A methionine on one of the target's helices lies in the middle of this site, between a phenylalanine and a histidine on the helical side and a valine and an isoleucine on the strand side, with charged residues around the rim. The target is an ABM domain-containing protein from Alphaproteobacteria, possibly just one domain of it, and the binder is a nanobody of 126 residues. All structures and effects on binding described here come from computer prediction, not from experiments.

Target sequence: MIIITGKAVIEEKDREAFHPVALRQVTLSRTEPGCLTYGCYEDALERGTFLFYEEWKDQAAVDFHFQQTYCHEFMEAAGRLSSTKPVVTIRQVTGTETLG

Starting nanobody: DVQLVESGGGLVQAGGSLRLSCAASGFTFSDSNMYWGRQAPGKGREWVSGITGDGSNIAYASSVKGRFTISRDNAKNTLYLQMNNLKPEDTALYYCVKAVWNDDELTPIKARLGYWGQGTQVTVSS

Co-folded model of the target and the binder:
């Protein structure tokens, strides 16, 4: 299992443009067979700071996702709309324990 | 539409050389950072090298540094990879990659996130 996080900071003037971009990315990503989880979340205290949280089955699922044209379009749009350089982190998971 | 067409792959003996080319179209080539990536059988995609749009910054994976040279010809919209002293572990499908984000920092994750072509096969026999 692989965890991907993406962070973008969207200024108030760009929120209307960002919303459909984020919605399309989440919606299409969730249809991929290798996608276990995909969500977009705004920081409770920092308006305009968005976190994309993603879980993927394996490396093949991640590679397939990154090849999708809609994913390229999303990354380009996020790069234009974010006031800071978007940060993407990929984590390999070697173990999981769950409480709840 | 972004189009990336790799060529120059083939079968070569260990210690040999190959030069890969990538014909690019569908975007302003000189504005885009470019990468070479590769995928060996049964393995994930990995970055090989990167070059900024104007060629001012170049980076290599540690496994190829000193043996491979990335270059570009912005007048011809063409990316190159000169591969010298090839080893069996260099056997892979080699891809031309257009970056989605074009800053001065060339990194493996930015290569993985890019537009990847169809690839050209490089096979190094012992």

Residues are numbered sequentially along each chain, not by an antibody scheme. The starting nanobody binds in the model mainly through CDR3. Its Val100, Trp101 and Leu113 surround the target's methionine, Met75, and its Ile109 lies against the target's Val88 and Ile90. At the rim, the binder's Lys98 and Tyr115 engage the target's Glu76, while its Asp103 and Glu105 pair with the target's Lys85. From the framework, Arg45 rests on the target's Asp63 and Gln67.

The first step, G114S+Y115N, makes predicted binding far weaker. In the starting design, the backbone of Gly114 hydrogen-bonds to the target's His72, and Tyr115 lies against His72 and Glu76 while hydrogen-bonding to the latter. The variant has no reliable docked structure. Serine may restrict a backbone that needs glycine's freedom, and asparagine lacks the ring and reach of tyrosine, but the effects cannot be separated.

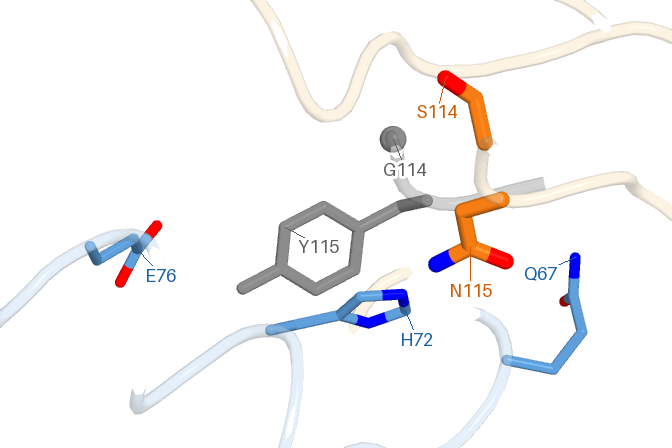
G114S+Y115N near Gln67, His72 and Glu76, with old side chains in gray, new ones in orange and target residues in blue. In every panel, a dashed line is a polar contact in that particular model; some don't hold up in repeat predictions, and the text doesn't count them.

With V100A+L113N, predicted affinity is much lower than at the start. Val100 rests on the target's Met75 and Glu76, and Leu113 on Phe66 and Met75. After the substitutions, the model cannot place the nanobody with confidence. One side chain shrinks and the other turns polar, so the pair probably strips away too much of the nonpolar cover around Met75.

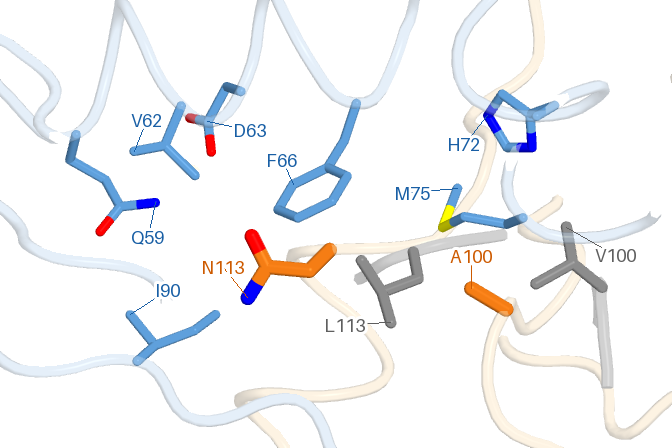
V100A+L113N with target residues including Phe66, His72 and Met75.

L113R+G114E also scores far below the starting design in predicted binding. No dependable arrangement replaces the contacts of Leu113 with the target's Phe66 and Met75, or the backbone bond from Gly114 to His72. Charged groups are costly to bury against nonpolar surface, which may count against the arginine, though losing the glycine could matter as much.

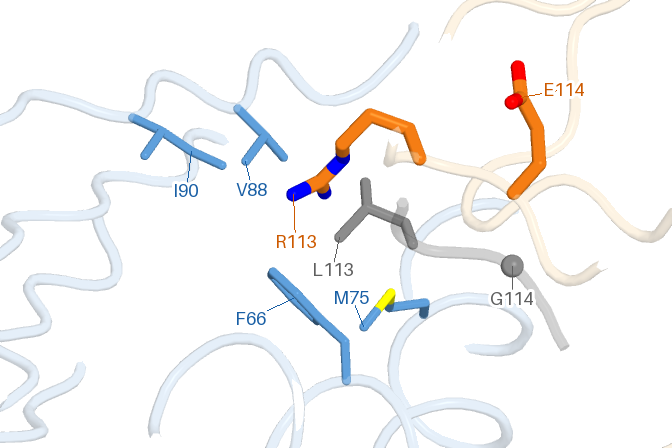
L113R+G114E beside the target's Phe66, Met75, Val88 and Ile90.

Next comes D103N+R112S, and predicted binding is sharply reduced. Asp103 forms a salt bridge with the target's Lys85, whereas Arg112 only grazes Gln59, Val62, Phe66 and Ile90. The model finds no convincing complex for the variant. Neutralizing the aspartate removes a charge pair, and the arginine may do more than its light contacts suggest, perhaps by supporting the loop.

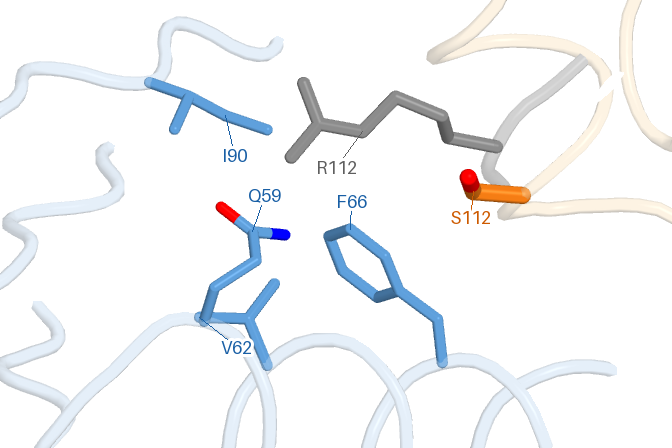
R112S near the target's Gln59, Val62, Phe66 and Ile90.

W101N on its own gives far lower predicted affinity. Trp101 spreads across the target's Met75, Pro86 and Val88 and hydrogen-bonds to the backbone of Met75. With asparagine there, the binding position becomes uncertain. Asparagine can donate a hydrogen bond but has nothing like the indole's broad nonpolar face, so the tryptophan appears to be an anchor spanning helix, loop and strand.

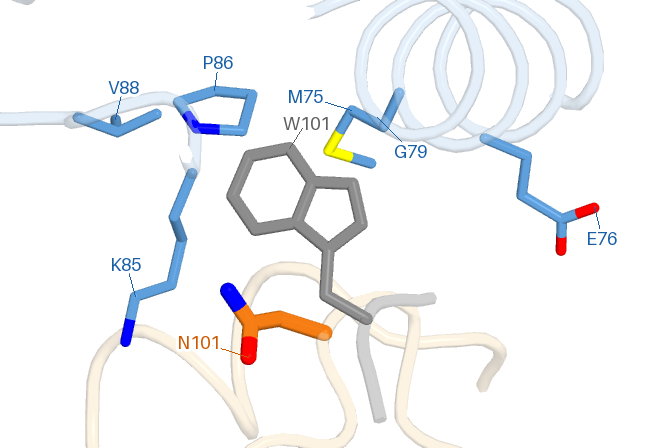
W101N among target residues including Met75, Pro86 and Val88.

Predicted binding is weaker with E105R. The salt bridge between Glu105 and the target's Lys85 disappears, and the arginine finds no lasting partner. The framework's Arg45 also leaves the target's Asp63. Putting a positive charge near a lysine is a plausible cause, although that is hard to distinguish from simply losing the bridge.

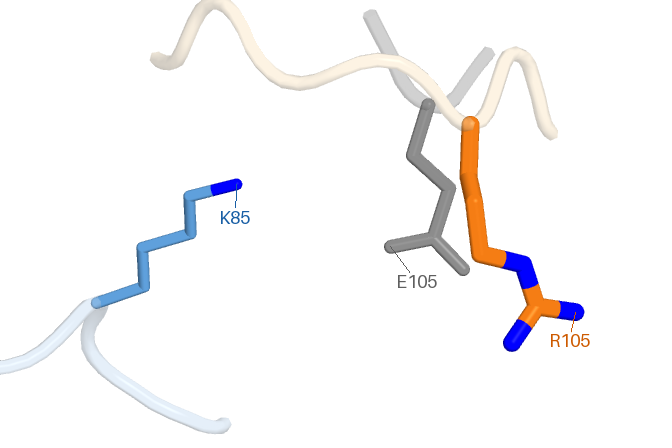
E105R and the target's Lys85.

The step S30D+I109L improves predicted binding, and the pair is carried forward. Position 30, in CDR1, makes no steady contact with the target as either residue. Leu109 only brushes the target's Val88 and Ile90, where isoleucine sat firmly, so the local contacts do not explain the gain.

The rest of the interface shifts, however. Arg112 forms a salt bridge with the target's Asp63 as Arg45 lets go of it, Val100 reaches His72, and Asp103 settles against Lys85. Glu105 loses its bridge to Lys85, and the binder's Lys110 no longer sits close to that like charge. The loop may be seating differently, but neither substitution can be credited alone.

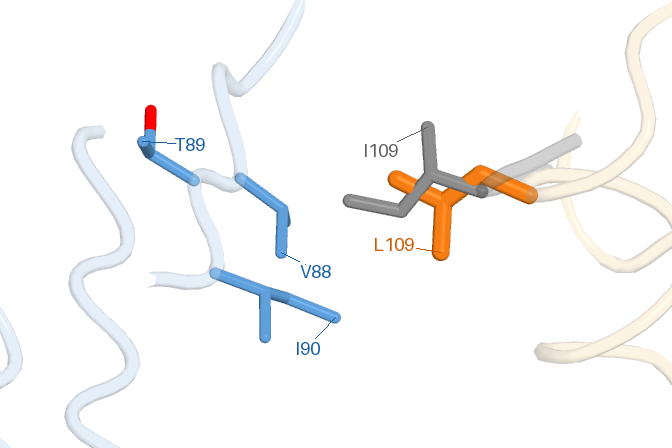
I109L next to the target's Val88, Thr89 and Ile90.

Y115F scores far below the best design so far in predicted binding. Phenylalanine keeps the ring against the target's His72 but loses both the hydrogen bond and the packing with Glu76. Elsewhere, the backbones of Gly114 and Trp116 bond to the target's Gln67, Arg112 parts from Asp63, and Leu113 comes off Met75. Since only a hydroxyl is removed, its bond to Glu76 likely helps hold this end of CDR3 in position.

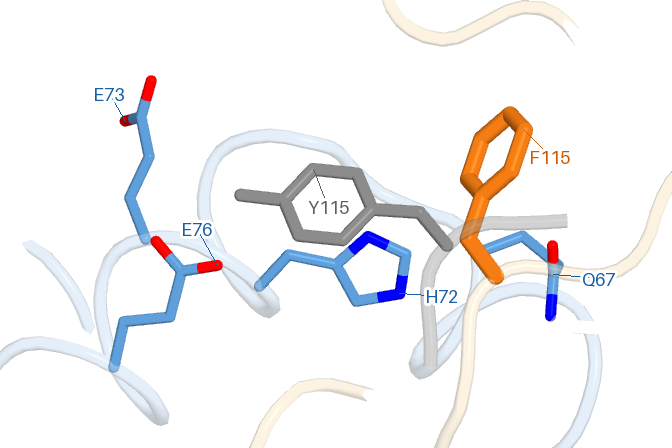
Y115F with the target's Gln67, His72, Glu73 and Glu76.

With L113M, predicted affinity is higher, and the methionine is kept. It preserves leucine's contacts with the target's Phe66 and Met75 and extends to Val88. A longer, unbranched and flexible side chain seems to suit this nonpolar patch, reaching the strand while staying against the helical residues. The gain comes even though Val100 leaves His72, the bridge from Arg112 to Asp63 drops out, and Lys110 again approaches the target's Lys85.

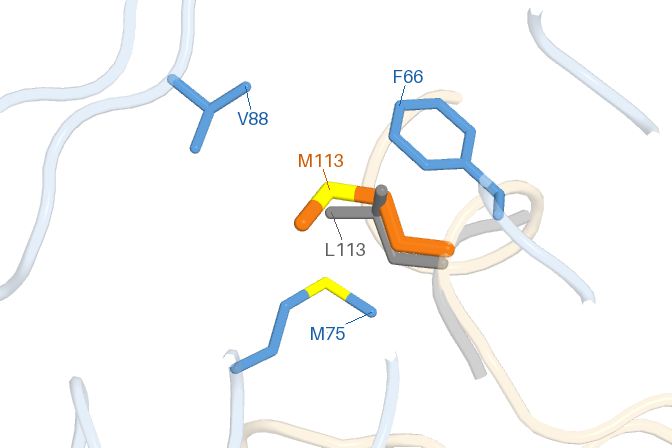
L113M against the target's Phe66, Met75 and Val88.

T107S+K110G makes predicted binding stronger, and both substitutions join the best design so far. Position 107 has no stable contact with the target before or after. Lys110 sits near the target's Lys85, and glycine removes that clash of charges without adding a contact of its own. The backbone of Met113 gains a hydrogen bond to His72, while Tyr115 stops packing on Glu76 but keeps its hydrogen bond. Relief of repulsion is a reasonable reading, though altered loop flexibility or the serine could contribute.

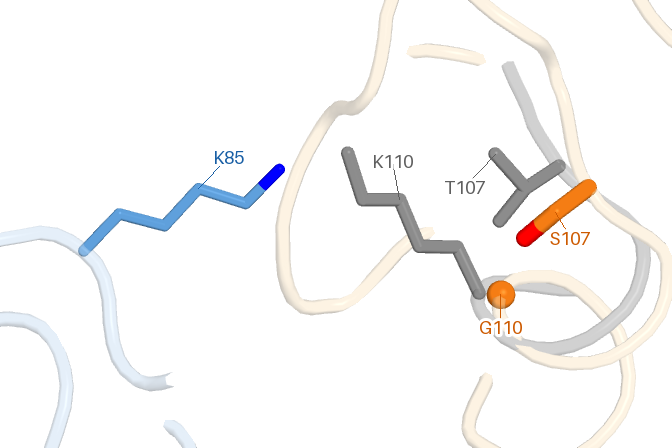
T107S+K110G and the target's Lys85.

After R112Y+M113L, predicted binding is essentially unchanged, so the pair is not adopted. In the best design so far, Arg112 rests on the target's Gln59 and is again paired with Asp63. Tyrosine hydrogen-bonds to both and lies against Val62, Asp63 and Phe66. Leucine at 113 keeps Phe66 and Met75 but gives up Val88 and the backbone bond to His72.

Meanwhile, Leu109, which by now sits firmly on the target's Val88 and Ile90, loses both. Val100 regains His72, Glu105 its bridge to Lys85, and Tyr115 its packing on Glu76. Gains and losses may cancel, and the tyrosine's own worth remains open.

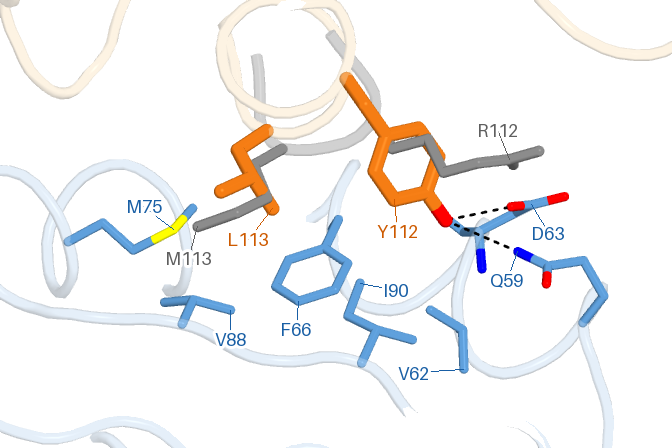
R112Y+M113L with target residues including Gln59, Asp63, Phe66 and Met75.

V100K+M113Y leaves predicted affinity far lower. Val100 had covered the target's Met75 and Glu76, and Met113 had joined Phe66, Met75 and Val88, but the variant yields no trustworthy complex. Lysine might in principle pair with Glu76, yet it also brings a charge close to Met75, and a rigid tyrosine may not fit where methionine bends into place.

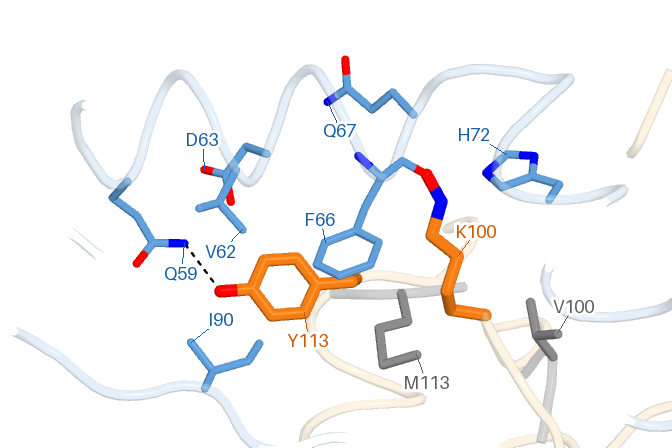
V100K+M113Y near target residues including Phe66, Gln67 and His72.

For V100N+N102L, predicted binding is greatly reduced. Asn100 stays on the target's Met75 but trades Glu76 for packing and a hydrogen bond with His72. Position 102 goes from a glancing contact with Lys85 to an equally faint one with Gly79. Trp101 comes away from Pro86 and Val88, Met113 loses its backbone bond to His72, and the backbone of Trp116 bonds to Gln67. The new polar contacts apparently cannot make up for unseating the tryptophan, whichever substitution causes that.

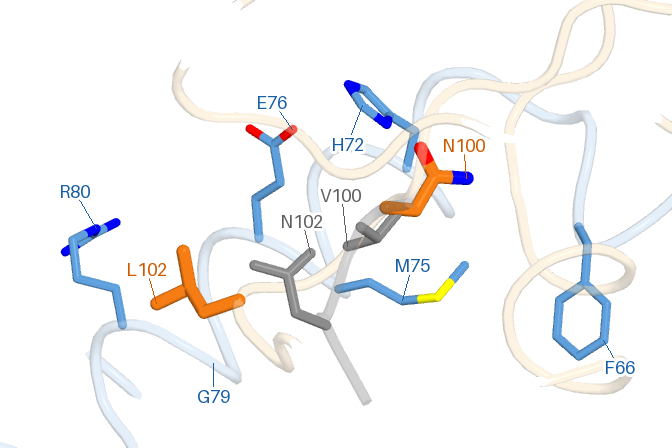
V100N+N102L with target residues including His72, Met75, Glu76 and Gly79.

W101L+R112I scores below the best design so far in predicted binding. Leucine only skims the target's Met75, Gly79 and Pro86, without tryptophan's backbone hydrogen bond or its reach to Val88. Ile112 meets Phe66 in place of Gln59 and Asp63, and Met113 loses its bond to His72. Taken with W101N, this suggests that position 101 needs a large ring as well as nonpolar character, though the lost salt bridge may share the blame.

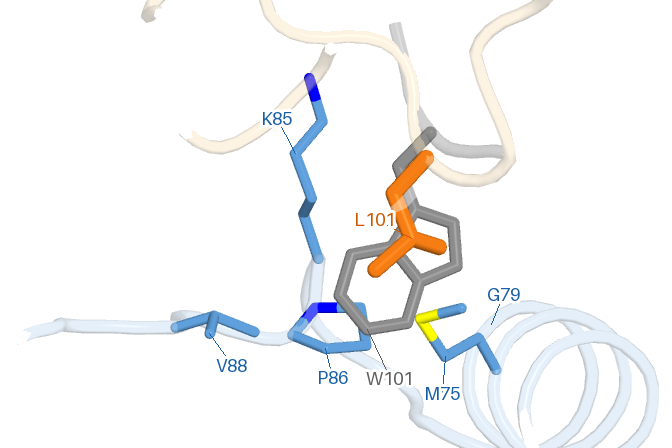
W101L beside target residues including Met75, Gly79, Pro86 and Val88.

Predicted binding is much weaker with L109F. Phenylalanine touches the same target residues as leucine, namely Phe66, Val88 and Ile90, so the contacts do not account for the drop. The bulkier, flat ring may fit the space poorly or strain the loop.

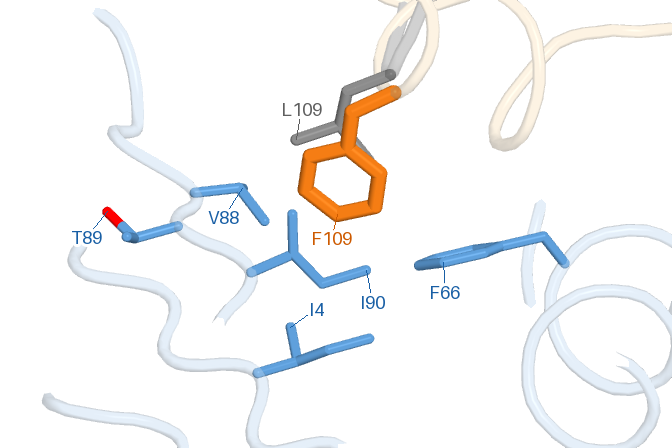
L109F among target residues including Phe66, Val88 and Ile90.

R112E+Y115F lowers predicted affinity. Glu112 hydrogen-bonds to the target's Gln59 and touches Phe66, but it sets a negative charge beside Asp63, where arginine made a salt bridge. Phe115 lies against His72 and Glu76 without the hydrogen bond. Both substitutions plausibly cost something, although the drop is smaller than for Y115F alone in an earlier design, so the penalty seems to depend on context.

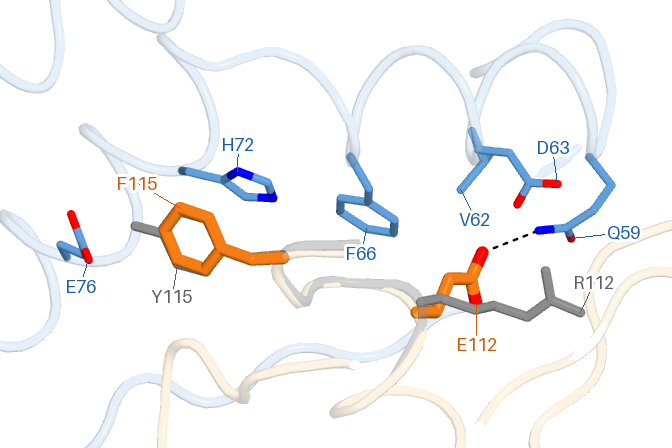
R112E+Y115F with target residues including Gln59, Asp63, His72 and Glu76.

The best design overall carries S30D+T107S+I109L+K110G+L113M. Its predicted binding is far stronger than that of the starting nanobody, and its interface is modelled with confidence.

Final nanobody: DVQLVESGGGLVQAGGSLRLSCAASGFTFDDSNMYWGRQAPGKGREWVSGITGDGSNIAYASSVKGRFTISRDNAKNTLYLQMNNLKPEDTALYYCVKAVWNDDELSPLGARMGYWGQGTQVTVSS

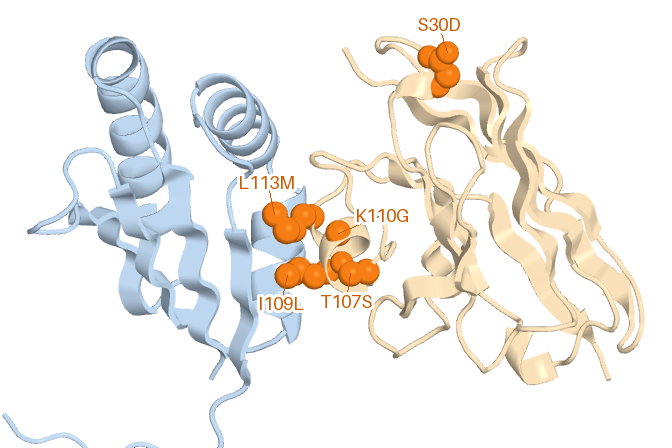
The final complex, with the target in pale blue, the binder in pale orange and side chains that differ from the start as orange spheres.

The predictions favor a CDR3 that covers the target's Phe66, Met75, Pro86, Val88 and Ile90 with well-fitted nonpolar side chains. That means tryptophan at binder position 101, flexible methionine at 113, and an aliphatic residue such as leucine, not phenylalanine, at 109. Valine at 100 and glycine at 114 are worth keeping, though each was only replaced alongside another residue.

At the rim, the predictions favor tyrosine at 115 for its hydrogen bond to the target's Glu76, and backbone bonds from 113 and 114 to His72. Position 112 appears to suit a long side chain that can donate hydrogen bonds toward Gln59 and Asp63, with arginine retained and tyrosine a possible alternative. The models argue against positive charge near the target's Lys85, negative charge near Asp63, and small, polar or charged replacements for the residues that surround Met75.